The target was a VOC domain-containing protein from Actinomycetes, possibly a single domain of it: MTIFSKTSDRPGAKMVIMSDEQFLSVTPYLRYPDGDAAVEWLIRVLGFGPARVSRDGDGHWYEGDIAVGSARIAIGGGLTRPRSGYLIIGVPDADAVYRRIRDAGVEVDEPQDKPYGPRTVSVTDPWGTTWDFWQGEADY

The starting design was a 66-residue minibinder: MRRFPKVEKFSMIIYEDEEGQRKAQFIFQYEGGTIIHLIIPLEPDETDDEVLDMVREMLRFARRFQ

Structure prediction before any mutation:
């Protein structure tokens, strides 16, 4: 595995670019206080899944992951310090995402056409992570 | 069967936003077209090395599920 560090065009920024052969195993990783509760909510409200869960010898959550379209996100349990995340996920139909969240009984604002290009819908999970679904890309 | 989908490109940017909040932004471009951005606000005293530890965890996690 080789990690390269490159200074980006943005002042004070540092960018890491890795080859696709070396990135086969890298995955987004989110930690939640209760992995079972997080997976249940993500499946029910956002329609993610299927999930895979590993447990320790006492049956407690050890680690898991969940499908998101053609991607997969790793889920850790046992987080004792709050840390909010913000995810942007490309989707083909933001209105369908909105309807699913609303139908799950979760408060969500209607999708918005953003001035920078995409139609988006955003929801914050019970643990402080915001999920921002984008139909389309930002204009520059 | 692959345990995790192939990531074609991974990028990480550590930056300070217009309000002075340091952030790490991770961009995952997958085979199949899905792109995920994960943006994490950093504590004022979190170093670049501690952010790189987040990347190492993302790599180690996938190894455990090989």

The site spanned several target strands and their adjoining loops. The binder's first strand paired with target K14 and V16, and its third with target Y86, I88 and G90. Its second strand and helix lay against the target stretch from S25 to Y29, with the helix also reaching E63. All structures here were computed, and the effect of each edit was judged from those models rather than measured.

Edits name binder residues. Each variant was built from, and compared with, the best design up to that point, called the template.

## Variant 1: E8M

For the E8M variant, predicted affinity held steady. In the binder's first strand, E8 had only grazed target F23, and methionine only grazed target D20. Neither side chain engaged the target closely, which probably explains why removing the charge mattered little. The edit was not kept.

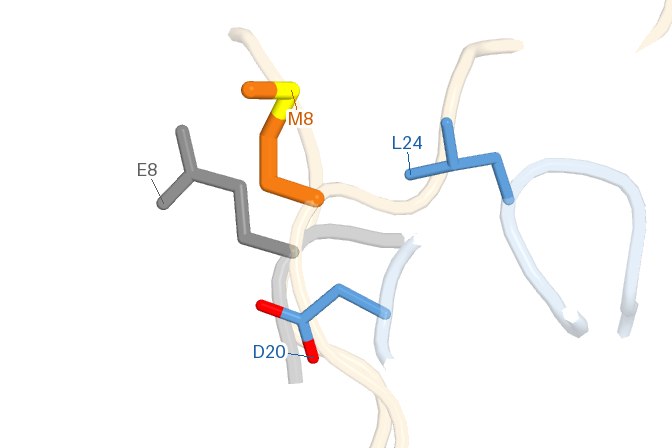
E8M near target D20 and L24, with the old side chain in gray, the new one in orange and target residues in blue. Dashes in these pictures mark polar contacts in a single prediction; the description keeps to bonds found in a majority of the models.

## Variant 2: F28R

Predicted engagement of the target by the F28R variant waned sharply. F28, in the second strand, had rested against target V26, T27 and P28. With arginine there, the binder could not be placed reliably. A charged group is costly to bury against such a largely nonpolar patch, a likely reason for the loss. The template kept F28.

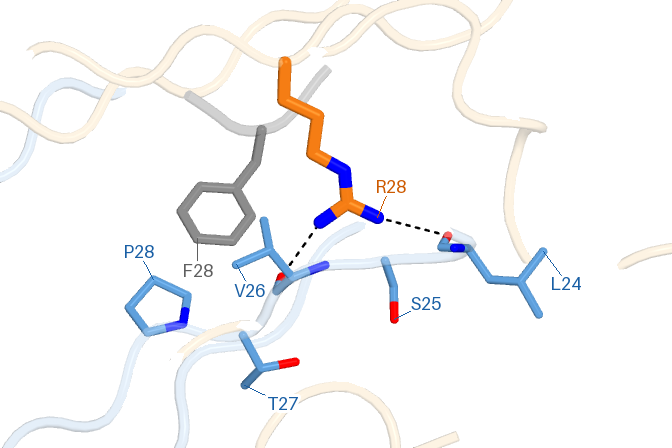
F28R beside target residues L24 to P28.

## Variant 3: F65V

Following F65V, predicted affinity increased relative to the template. F65, near the end of the helix, had leaned on target E63, whereas valine made no consistent contact. Elsewhere, binder F10 gained a backbone hydrogen bond with target M18, and binder L59 left target M1. Removing a bulky ring from beside an acidic residue may have let the binder settle better. This variant became the template.

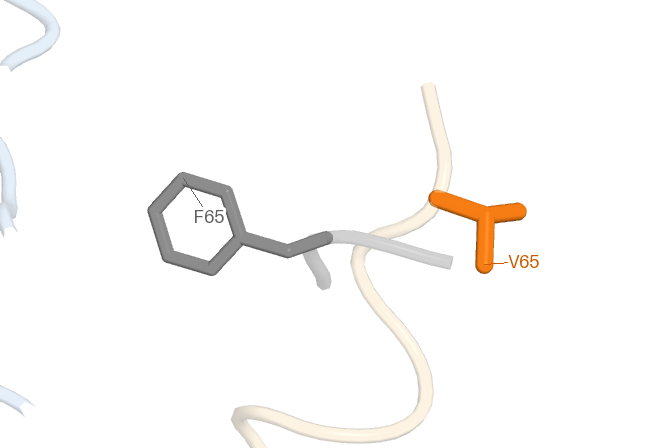
F65V, with the old binder overlaid on the new pose and no target residue near enough to draw.

## Variant 4: P5Y+F28L

After P5Y+F28L, predicted affinity was much lower. P5, in the opening loop, had touched target A71 and R72, while F28 had covered target V26 to P28. The variant had no reliable pose, so new contacts could not be read. Losing either proline's rigidity or phenylalanine's broad face could have been responsible. Both edits were dropped.

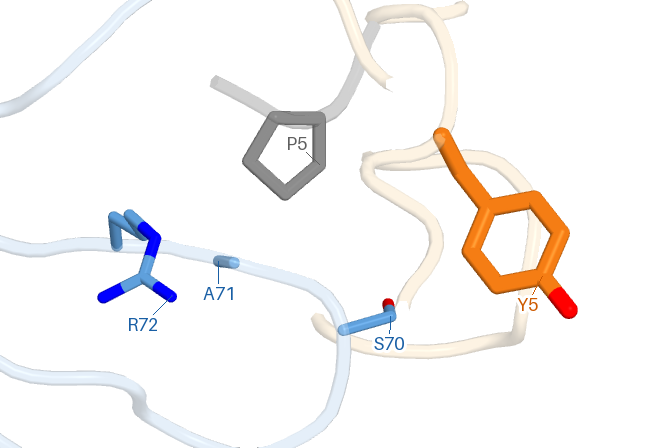
P5Y near target S70, A71 and R72.

## Variant 5: Y30F+F61Y

For the Y30F+F61Y variant, predicted affinity improved. In the second strand, Y30 had touched target A71, and phenylalanine reached target P28 as well. On the helix, F61 had lain against target Y29 and A74. Tyrosine kept A74, added E63 and D65, and formed hydrogen bonds to D65 and the G64 backbone.

One hydroxyl was thus removed from nonpolar surroundings and another added beside polar partners. Either change could have helped, and both entered the template.

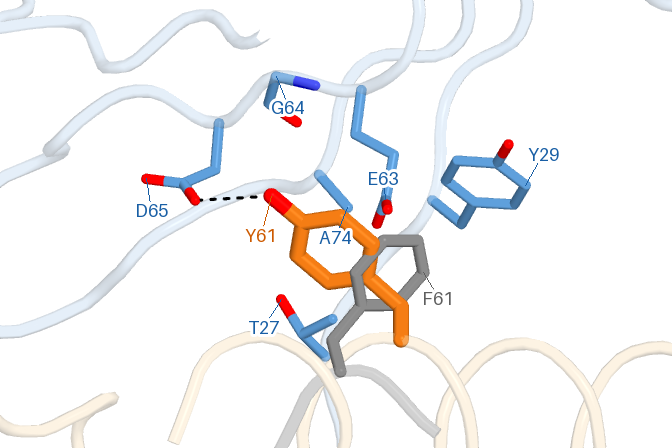
F61Y among target T27, Y29, E63, G64, D65 and A74.

## Variant 6: F30Y+E46R

Predicted engagement by the F30Y+E46R variant waned greatly. The restored tyrosine hydrogen-bonded to the backbone of target V26 but gave up target P28. Binder E46, in the loop before the helix, had formed a salt bridge with target R83, and arginine put a like charge there instead. Repulsion was a plausible cause, although its effect was not separated from that of F30Y. The template was unchanged.

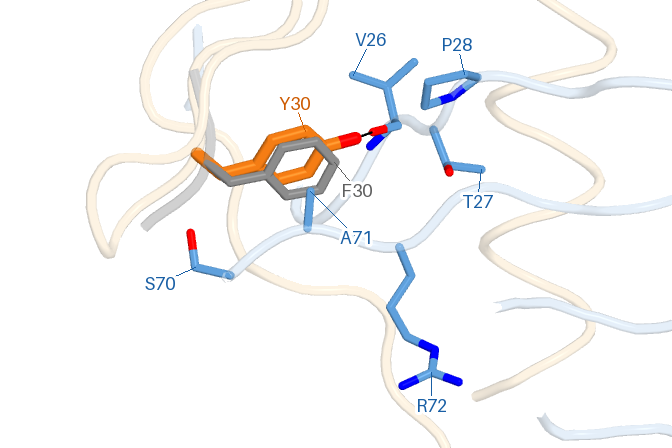
F30Y near target V26 to P28 and S70 to R72.

## Variant 7: K9R+L59I

Following K9R+L59I, predicted affinity increased. K9, in the first strand, had lacked a stable contact, and arginine merely brushed target S19 and L24. On the helix, isoleucine touched target M1 and V26 just as leucine had. Nearby, binder M58 gained a backbone hydrogen bond with target T27, and binder Y61 added contacts with target Y29 and G64. The helix may have seated better, but neither edit's own contacts explained the gain. Both were carried forward.

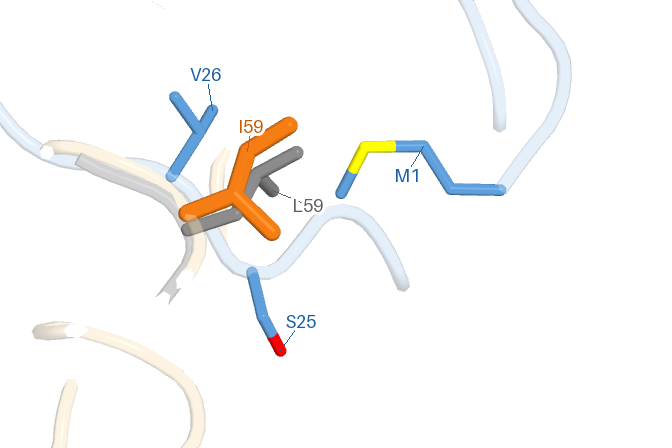
L59I beside target M1, S25 and V26.

## Variant 8: P41L

After P41L, predicted affinity was about the same. At the end of the third strand, the backbone of P41 had hydrogen-bonded to target R83. Leucine instead paired with the backbone of target S84 and touched S84 and Y86, while binder L38 lost target L30. Gains and losses apparently balanced, and proline stayed.

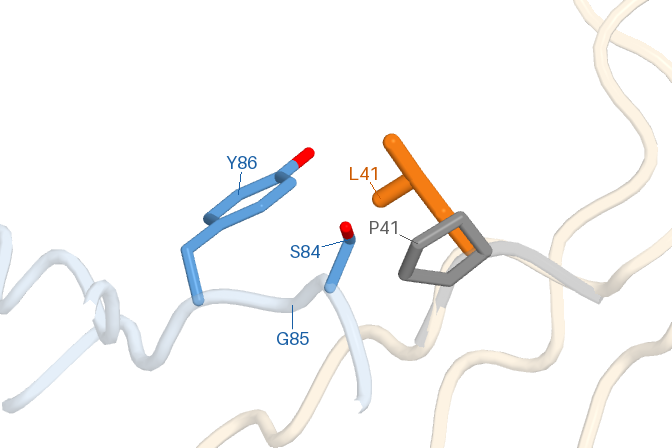
P41L beside target S84, G85 and Y86.

## Variant 9: E31K+M58G

For the E31K+M58G variant, predicted affinity declined. Loop residue 31 kept its backbone hydrogen bond to target S70 and, as lysine, also touched target F23. M58 had both rested on and hydrogen-bonded to target T27, but glycine only skimmed V26, T27 and Y29. Glycine offers no side chain and tends to weaken helices, making it the likelier cause, though the charge reversal may have contributed. Neither edit was kept.

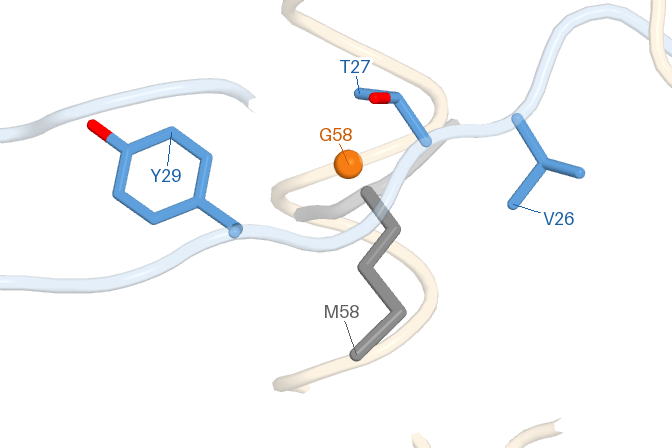
M58G near target V26, T27 and Y29.

## Variant 10: E31D+A62R

Predicted engagement by the E31D+A62R variant waned markedly. With aspartate at 31, the backbone hydrogen bond to target S70 disappeared, as did that from binder G33. On the helix, A62 had fitted against target S25, V26 and T27, whereas arginine retained only S25. A long side chain may not have fitted this close approach, but the disturbed loop could also explain the loss. The template stood.

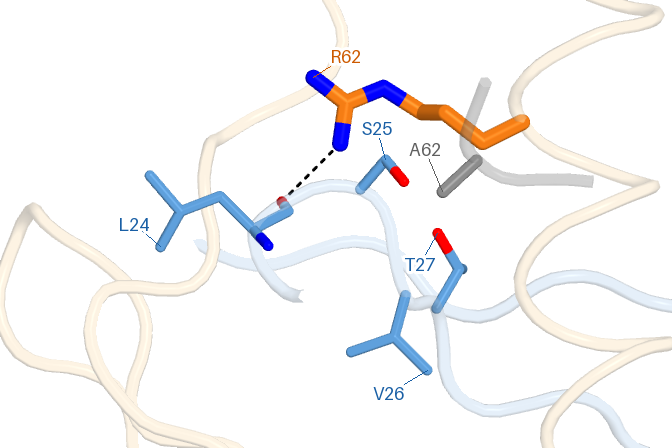
A62R beside target residues L24 to T27.

## Variant 11: R9Y+M58Y

Following R9Y+M58Y, predicted affinity decreased. Tyrosine at 9 traded faint contacts with target S19 and L24 for an equally faint one with M15. Tyrosine at 58 touched target T27 and Y29 but lost methionine's backbone bond to T27. The pose shifted, bringing binder R2 into salt bridges with target E63 and D65 and parting binder V7 from target L24. The ring at 58 may have been too bulky for the earlier fit. Both edits were discarded.

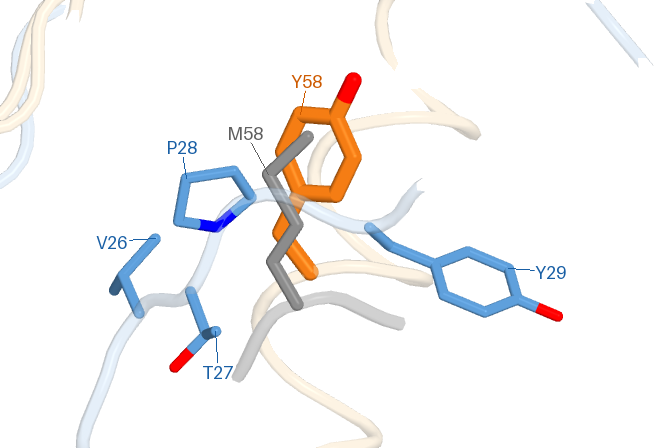
M58Y beside target residues V26 to Y29.

## Variant 12: L38F+R64F

After L38F+R64F, predicted affinity was lower. In the third strand, phenylalanine kept the contacts of L38 with target P28, L30 and L87 and added Y29. On the helix, R64 gave up its salt bridge with target E63, and its replacement touched target F23. Binder Y61 also lost its bond to the target G64 backbone. The added nonpolar contact seemingly did not repay the lost polar interactions, and neither edit was retained.

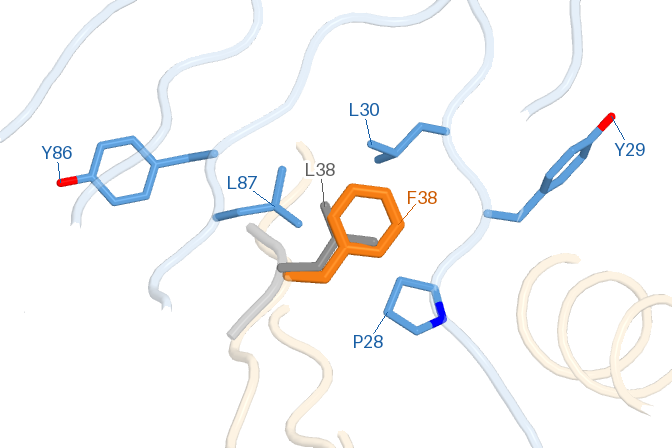
L38F among target P28, Y29, L30, Y86 and L87.

## Variant 13: I35V

For the I35V variant, predicted affinity held steady. This third-strand position bonded to target G90 through its backbone both before and after the edit. Valine and isoleucine both suit strands, so the missing methyl group probably mattered little. The template kept isoleucine.

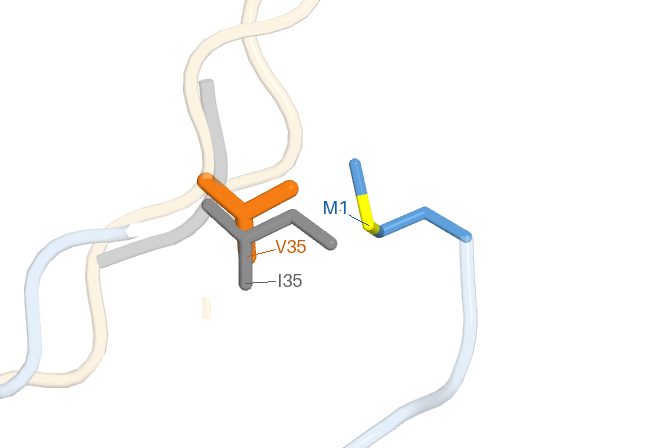
I35V near target M1.

## Variant 14: E46D+Y61F

Predicted engagement by the E46D+Y61F variant waned. Aspartate preserved the salt bridge with target R83. Phenylalanine still touched target Y29 and A74 but lost tyrosine's contacts with E63, G64 and D65, hydrogen bonds included. This pointed to the missing hydroxyl, although the shorter acid was not tested alone. The template was retained.

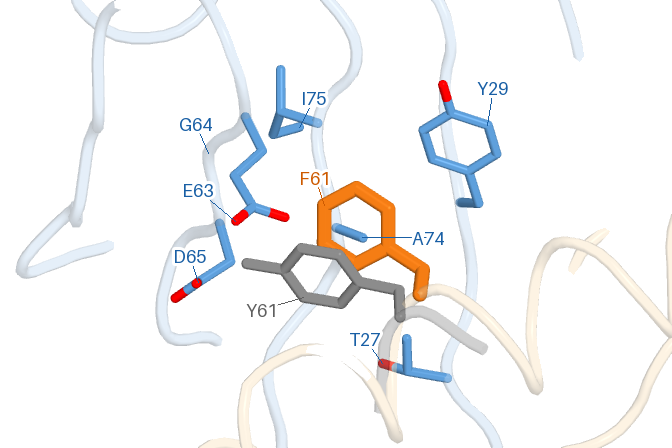
Y61F among target T27, Y29, E63 to D65, A74 and I75.

## Variant 15: F4Y+Y61N

Following F4Y+Y61N, predicted affinity decreased. In the opening loop, tyrosine kept the contacts of F4 with target T27, D65 and R72 and added a hydrogen bond to D65. Asparagine at 61 held none of tyrosine's contacts. Polarity alone therefore seemed insufficient at 61, where the ring probably supplied both surface and reach. Neither edit was adopted.

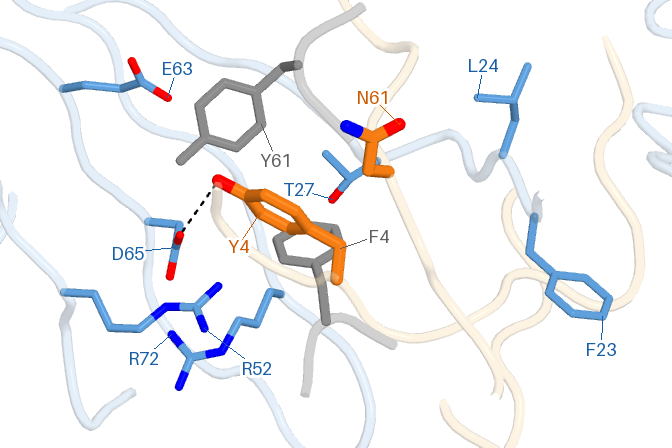
Y61N and F4Y, with the old binder overlaid on the new pose, near target residues including T27, E63, D65 and R72.

## Variant 16: F28M

After F28M, predicted affinity was lower. Methionine still touched target T27 and P28 but no longer V26, and binder M58 lost its backbone bond to T27. Together with the arginine and leucine variants, this suggested that the patch favored a broad aromatic face over other side chains, even nonpolar ones. F28 stayed.

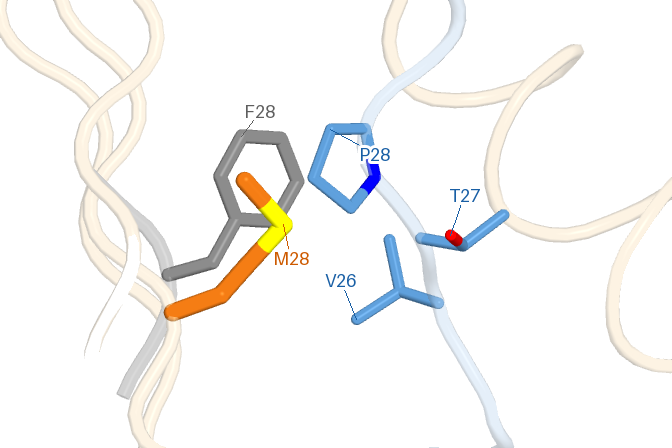
F28M against target V26, T27 and P28.

## Variant 17: F4L+F10V

For the F4L+F10V variant, predicted affinity declined steeply. Leucine at 4 kept target T27 and R72 but lost D65. In the first strand, valine at 10 retained contact with target M18 and V26 and the backbone bond to M18. Between them, binder K6 lost its hydrogen bond to target S25, and binder V7 stopped resting against target L24. Smaller side chains may have loosened this segment, though the contacts only partly explained so large a loss. Neither edit was kept.

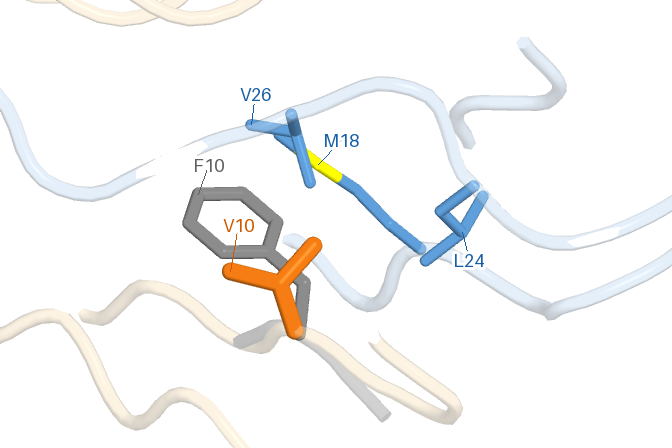
F10V near target M18, L24 and V26.

## The final design

The best design overall was variant 7, which carried K9R+Y30F+L59I+F61Y+F65V. Its interface was confidently modelled, and its predicted binding was far stronger than that of the starting design.

Its sequence was: MRRFPKVERFSMIIYEDEEGQRKAQFIFQFEGGTIIHLIIPLEPDETDDEVLDMVREMIRYARRVQ

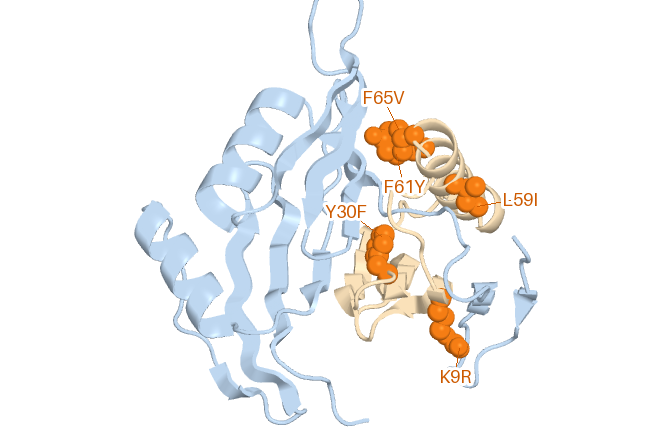
The final complex, with the target in pale blue, the binder in pale orange and side chains that differ from the start as orange spheres.

## What the target favored

The predictions favored a binder that paired its first and third strands with the target backbone and covered target V26 to P28 with nonpolar side chains. Binder F28 had the clearest support, since even methionine fell short. Variants with paired edits also suggested keeping F4, P5, F10 and F30 around it. On the helix, they favored methionine at 58, a small residue at 62, and tyrosine at 61, whose ring and hydroxyl together engaged target Y29 and E63 to D65. Valine was preferred to phenylalanine at 65.

At the edges, the models favored an acid at binder 46 facing target R83 and a basic residue at binder 64 facing target E63. Binder positions 8, 35 and 41 tolerated the edits tried. The predictions argued against a charge at 28 and, less directly, against a positive charge at 46, glycine or tyrosine at 58, a long side chain at 62, and loss of the hydroxyl at 61.